Interviewer: The target is a bacterial addiction module antidote protein of the HigA family: MKSLRDPQRPPTHPGAILREDVLPALRITQTEFARLLGVSRLTVSELVNEKRAMSPSMAVRLEILLNTSAETWLKMQQSRDLWEARRESTGIAVKPLPARYLAALDMQE

The starting nanobody, numbered sequentially, is: QLQLVESGGGLVQAGGSMRLSCAASRNIELYSVGWHRQAPGKQRELVAKIFLRVPDYADSVKGRFTISRDNTKNTVYLQMNSLKVEDTAVYYCAAYKGRDTDRYWGQGTQVTVSS

The predicted pose of the binder on its target:
């Protein structure tokens, strides 16, 4: 009930940084941003609306364009993806490795 | 999570200079990082902020203060020149991504400008 934190808040999608911070700071449109990145306007639109994941290819394009590390963009996407996957884990039919497999590892002592 | 530690504050005479540092516990290159200040009895106010390499300043400090960053050290700096007594305040570093979410604050560093 009373959470020590707000773990229910999703990690920031990298598209939100583009929408709320990058585009306003550069004072450019999504169309011009797409041109600078060498991608379609649709790709930029879906990314800034958080409908498309940040890909490694896009992260590298942003690294070149903005002098920001591709790894930083991808870590942000990874955090979002893991958060979403963990929320869905209650429906995953995977259980901890049965102890019998671990006993084989210990028998040599 | 993200921890911010301010340093560099102290006592300085009017007309003097001082550099504040805000060291982050992890990479902040995609964060907006800002310096805020709070004088006794006044509300906390934004002094300067930086995103990527684009700074923005409050009118009261334009031309006197410079914000910069060194992403290899996860650190943001505030160079304060031509200091005035009215610049006396506790200075706080703040970092956030996107609008209004995940805002993190340091504990502050005192800057006192004597006449």
């Amino acid at each position: 009930m009373k959470s020590l934190r707000d773990p229910q808040r999703p990690p920031t999608h990298p598209g939100a940084i583009l929408r709320e911070d990058v585009l306003p700071a550069l004072r450019i449109t999504q169309t011009e941003f797409a041109r600078l990145l060498g991608v379609s306007r649709l790709t930029v639109s879906e990314l800034v609306n958080e409908k498309r994941a940040m890909s490694p290819s896009m992260a590298v394009r942003l690294e070149i364009l903005l002098n920001t590390s591709a790894e930083t963009w991808l870590k942000m996407q990874q955090s979002r993806d893991l958060w979403e996957a963990r929320r869905e884990s209650t429906g995953i039919a995977v259980k901890p490795l049965p102890a019998r497999y671990l006993a084989a590892l210990d028998m040599q002592e | 999570q993200l921890q911010l530690v301010e340093s560099g504050g102290g006592l300085v005479q009017a007309g003097g200079s001082m550099r504040l540092s805000c060291a982050a516990s992890r990479n902040i290159e995609l964060y907006s990082v800002g310096w805020h200040r709070q004088a006794p009895g006044k509300q906390r106010e934004l002094v300067a902020k930086i995103f990527l390499r684009v700074p923005d300043y409050a009118d009261s400090v334009k031309g006197r203060f410079t914000i910069s960053r060194d992403n290899t050290k996860n650190t943001v700096y505030l160079q304060m020149n031509s200091l005035k007594v009215e610049d006396t305040a506790v200075y706080y570093c703040a970092a956030y991504k996107g609008r209004d979410t995940d805002r993190y604050w340091g504990q502050g560093t005192q800057v006192t400008v004597s006449s």

Designer: Every structure and binding outcome here is computed rather than measured.

Interviewer: Does F51Y, in the binder's CDR2, compromise binding?

Designer: Yes, predicted binding falls. Phe51 rests against the target's Asp21, Val22 and Ala25. Tyrosine's added hydroxyl may suit that arrangement poorly, but the variant has no reliable pose to inspect. The starting sequence remains the working design.

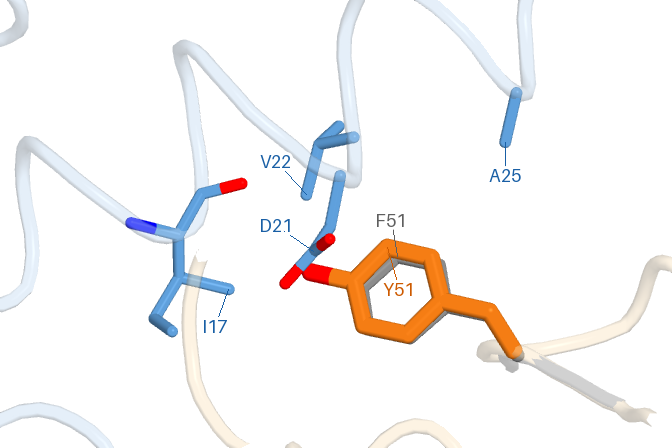
F51Y on the earlier pose, with the old side chain gray, the new orange, and target Asp21, Val22 and Ala25 blue. Only one of the repeated predictions is pictured each time, with dashes for its possible hydrogen bonds; only those that persist from model to model count as bonds in the text.

Interviewer: With P55I+K97P, does the binder become less sticky?

Designer: Yes, far less in the prediction, with no dependable pose. Pro55 in CDR2 had no stable contact, while Lys97 in CDR3 lay against target Ile17. Proline could remove that packing and constrain the loop, though the swaps aren't separated here. Both are dropped.

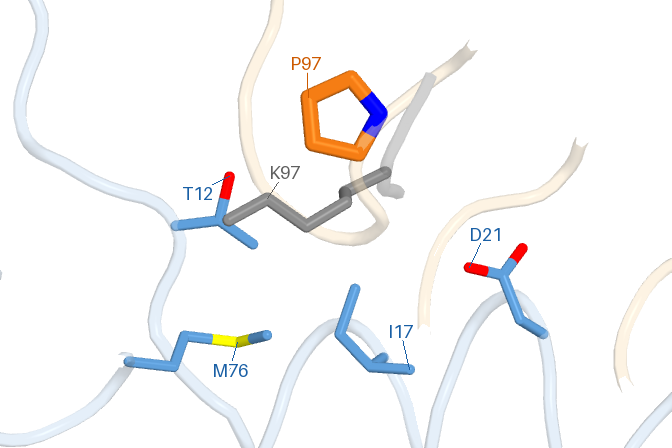
K97P on the earlier pose, near target Ile17 and Met76.

Interviewer: True or false: K97R makes a weaker binder.

Designer: False, it is predicted to be stronger. Arginine keeps the contact with target Ile17 and also reaches Met76. Its longer side chain and flat tip plausibly cover more of this hydrophobic patch. K97R enters the working design.

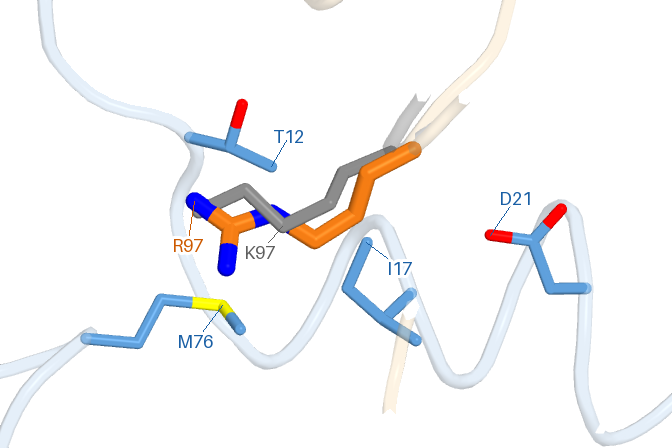
K97R beside target Ile17, Asp21 and Met76.

Interviewer: Does E29K, in CDR1, compromise binding?

Designer: Yes, severely in the model. Glu29 sat against target Thr68, Ser69 and Thr72, hydrogen bonding to Ser69, its backbone and Thr72. Lysine's side chain cannot accept hydrogen bonds, which probably undoes this anchor. The binder adopts another pose, with Lys29 just grazing target Ala25. Glu29 stays.

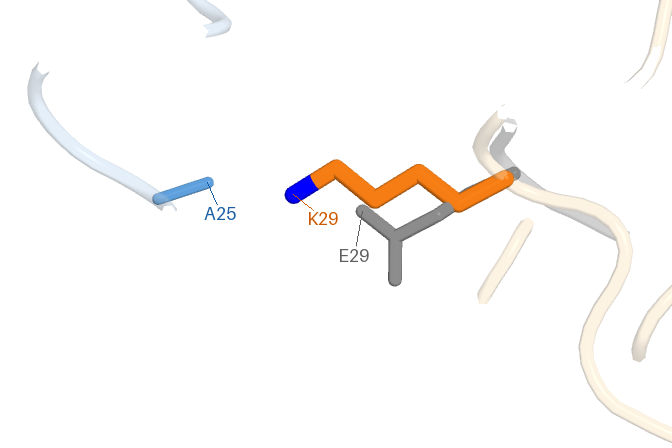
E29K near target Ala25, with the old binder overlaid on the new pose.

Interviewer: Is the binder less sticky with L30I+L52Y+R97Y+R99Y?

Designer: Yes, it is expected to be much less sticky. Previously, Leu30 nestled among target Thr68, Thr72, Trp73 and Met76, Leu52 brushed Thr68, Arg97 covered Ile17 and Met76, and Arg99 met Glu20. The new rings may crowd the interface, but no trustworthy pose emerges and no single swap can be blamed. None is kept.

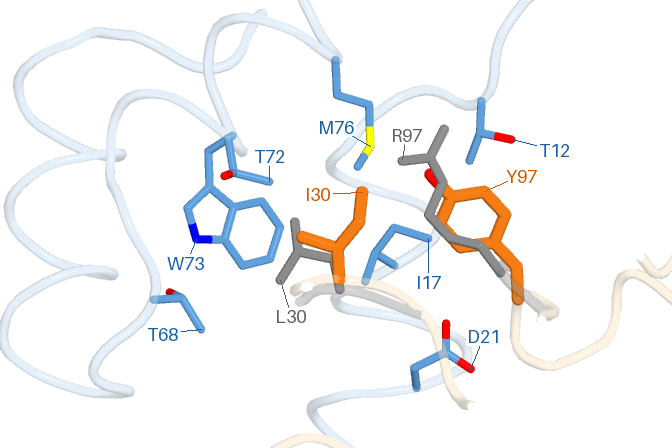
L30I+R97Y on the earlier pose, near target Ile17, Trp73 and Met76.

Interviewer: True or false: Y31L+F51Y weakens binding.

Designer: True, as predicted, so neither is kept. Binder position 31 makes no lasting contact either way, and Tyr51 loses target Val22. The pose shifts, adding hydrogen bonds to target Thr72 and the backbone of Leu65 and Asn67. Losses may outweigh these: binder Leu30, Gly98 and Arg99 let go of Met76, Asp21 and Glu20, respectively.

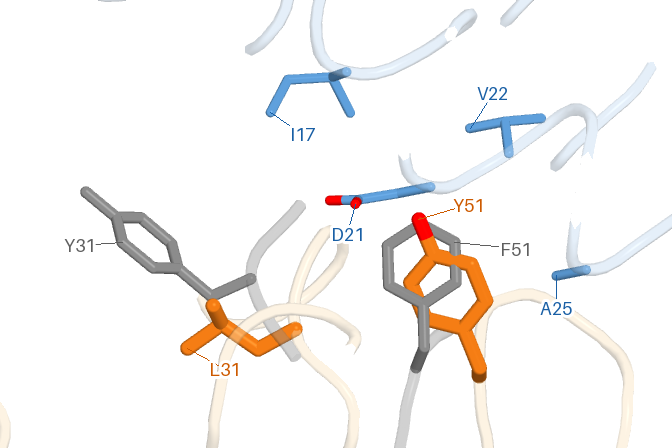
Y31L+F51Y with target Asp21, Val22 and Ala25.

Interviewer: Does R97K+G98Y compromise binding?

Designer: Yes, computed binding drops. Tyr98 keeps the backbone hydrogen bond to target Asp21, lies against Thr12, Ala16 and Glu20, and bonds to Arg19, while binder Leu52 gains Val22. But Lys97 only skims Asp21, leaving Ile17 and Met76, and binder Leu30 and Arg99 lose Met76 and Glu20. The new contacts apparently don't repay the lost packing, and the pair is dropped.

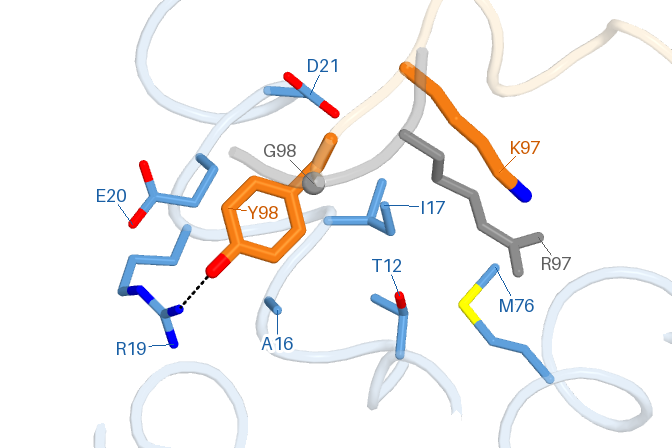
R97K+G98Y beside target Ile17, Arg19, Glu20 and Asp21.

Interviewer: Does G98A+R99S make the binder less sticky?

Designer: No, it is modelled as stickier. Ala98 retains the backbone bond to target Asp21 and adds contact with Glu20, while Ser99 meets Ala16 as well as Glu20. Binder Leu30 loses target Met76. Small side chains may let CDR3 settle against this helix, though neither swap earns the credit alone. Both join the working design.

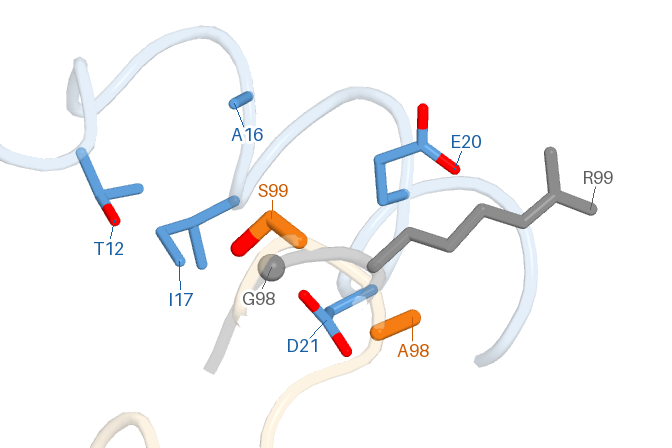
G98A+R99S beside target Ala16, Glu20 and Asp21.

Interviewer: True or false: F51Y weakens this working design.

Designer: True, in the prediction. Both rings contact target Asp21, Val22 and Ala25, so the contacts don't explain the drop. Phe51 stays.

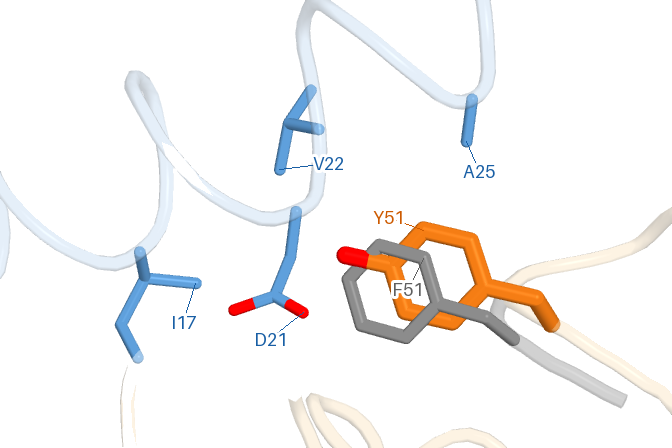
F51Y beside target Asp21, Val22 and Ala25.

Interviewer: Does P55I alone compromise binding?

Designer: No, predicted binding is about the same. Neither residue steadily engages the target, and the swap isn't adopted. This suggests K97P was the damaging part of the earlier pair.

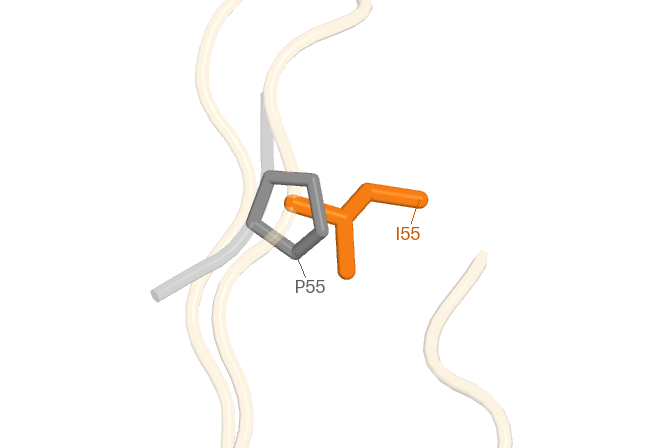
P55I, with no target residue close enough to draw.

Interviewer: With R97N, is the binder less sticky?

Designer: Yes, the model makes it far less sticky. Asn97 still touches target Ile17, but binder Ser99 loses Ala16 and Glu20. The shorter, neutral residue may support CDR3 less well against this acidic helix. Arg97 stays.

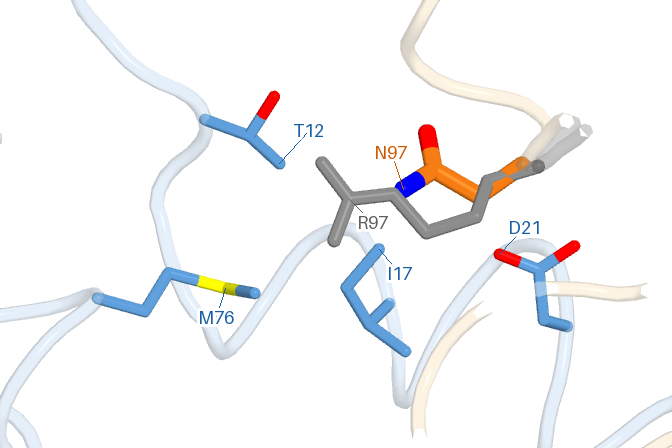
R97N beside target Ile17, Asp21 and Met76.

Interviewer: True or false: D100S, in CDR3, makes a weaker binder.

Designer: True, it is predicted to be weaker. Asp100 forms a salt bridge with target Arg9, whereas uncharged serine finds no steady partner. Losing that charge pair is the likely cost, and the swap is set aside.

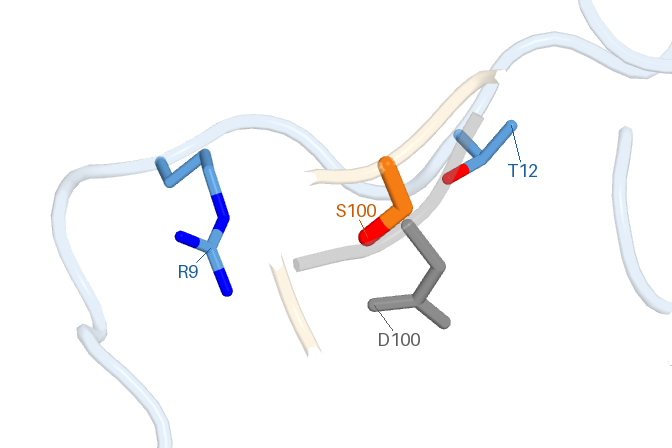
D100S near target Arg9 and Thr12.

Interviewer: Does F51Y+R103A compromise binding?

Designer: Yes, modelled binding declines. Tyr51 loses target Val22, although binder Arg53 gains contact with Asn67. Position 103 in CDR3 has no consistent contact before or after. The result resembles F51Y alone, leaving the effect of R103A unclear. Neither is carried forward.

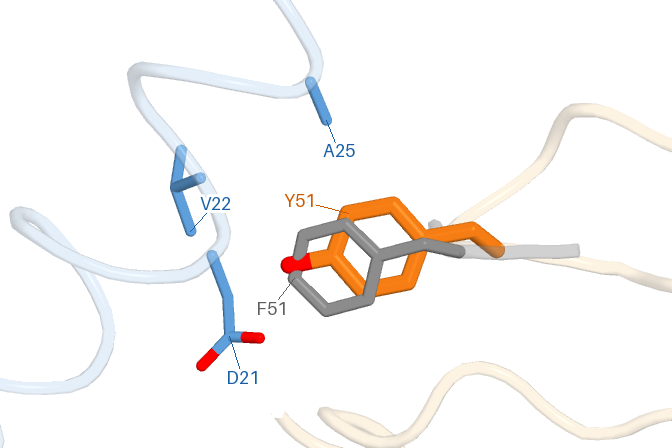
F51Y with target Asp21, Val22 and Ala25.

Interviewer: Does S32V+F51Y+P55I+D100S leave the binder less sticky?

Designer: No, it is predicted to be stickier, and all four enter the working design. Tyr51 keeps only target Ala25, the Arg9 salt bridge goes, and binder Val32, Ile55 and Ser100 make no stable contacts. However, the pose shifts. Binder Asn27 now hydrogen bonds to target Thr72, and Arg53 to the backbone of Ile64 and Leu65, while binder Glu29, Arg97 and Ala98 give up packing against Thr72, Ile17 and Glu20.

Arginine suits the exposed carbonyls at a helix end, which may favor this seating. F51Y and D100S each hurt alone and S32V is never isolated, so the gain belongs to the combination.

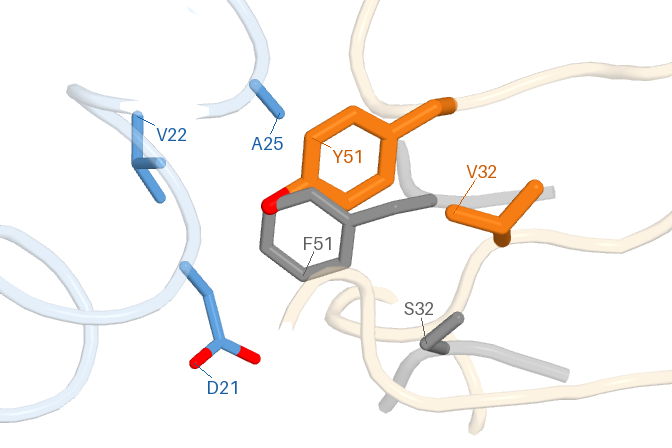
S32V+F51Y with target Asp21, Val22 and Ala25.

Interviewer: True or false: N27F+R53Q+R97D+A98Y weakens binding.

Designer: True, drastically in the prediction, with no credible pose. Before, Asn27 bonded to target Thr72, Arg53 held the Ile64 and Leu65 backbone, Arg97 formed a salt bridge with Asp21, and Ala98 sat against that same residue. Phe27 cannot make the side-chain hydrogen bond and Asp97 probably repels Asp21, but each swap's share is unknown. All are dropped.

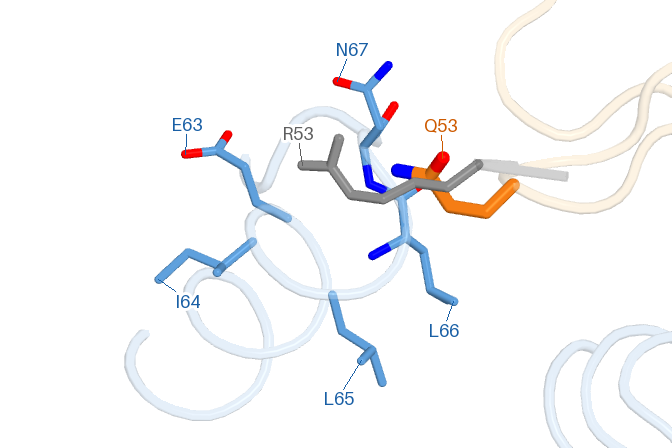
R53Q on the earlier pose, near target Ile64, Leu65, Leu66 and Asn67.

Interviewer: Does Y51F+A98G compromise binding?

Designer: Yes, expected binding falls. Phe51 regains target Asp21 and Val22, and Gly98 trades packing for a backbone bond to Asp21. As the pose moves, binder Glu29 and Arg97 recover their packing against Thr72 and Ile17, and binder Asp102 pairs with Arg9. Yet the binder's Asn27 and Arg53 hydrogen bonds vanish, suggesting they matter more in this background. The working design stands.

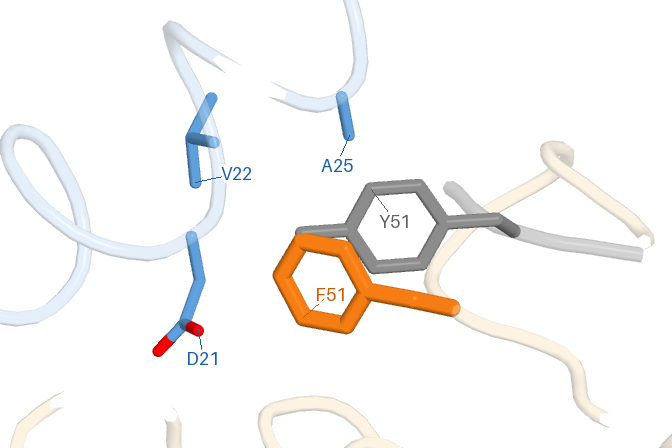
Y51F beside target Asp21, Val22 and Ala25.

Interviewer: Which design is best overall?

Designer: The one carrying S32V+F51Y+P55I+K97R+G98A+R99S+D100S. It has a confidently modelled interface and is predicted to bind far better than the start: QLQLVESGGGLVQAGGSMRLSCAASRNIELYVVGWHRQAPGKQRELVAKIYLRVIDYADSVKGRFTISRDNTKNTVYLQMNSLKVEDTAVYYCAAYRASSTDRYWGQGTQVTVSS

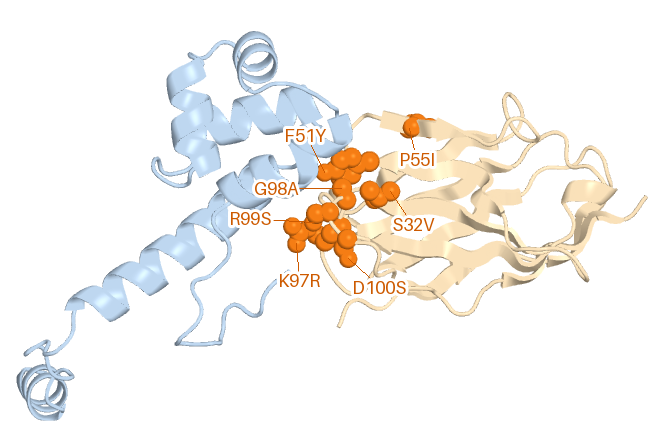
The final complex, with the target pale blue, the binder pale orange and changed side chains as orange spheres.

Interviewer: What does this target want from a binder?

Designer: In CDR1, the predictions favor a hydrogen bond acceptor, Glu29, facing target Ser69 and Thr72. Beside it, polar Asn27 bonds to Thr72 and hydrophobic Leu30 fills the patch around Trp73 and Met76.

In CDR2, they favor Leu52 against target Val22, Leu26 and Leu66, with Arg53 donating hydrogen bonds to the Ile64 and Leu65 backbone. Framework Arg69 and Asn71 add bonds to the backbone of target Asn67. The preferred ring at binder position 51 depends on context: phenylalanine in the earlier designs, tyrosine in the final combination.

In CDR3, they favor long, positive Arg97 and small residues at 98 and 99, all gathered around target Asp21. They disfavor lysine at 29, replacing Arg97, and the combinations that put proline or bulky rings into positions 97 to 99.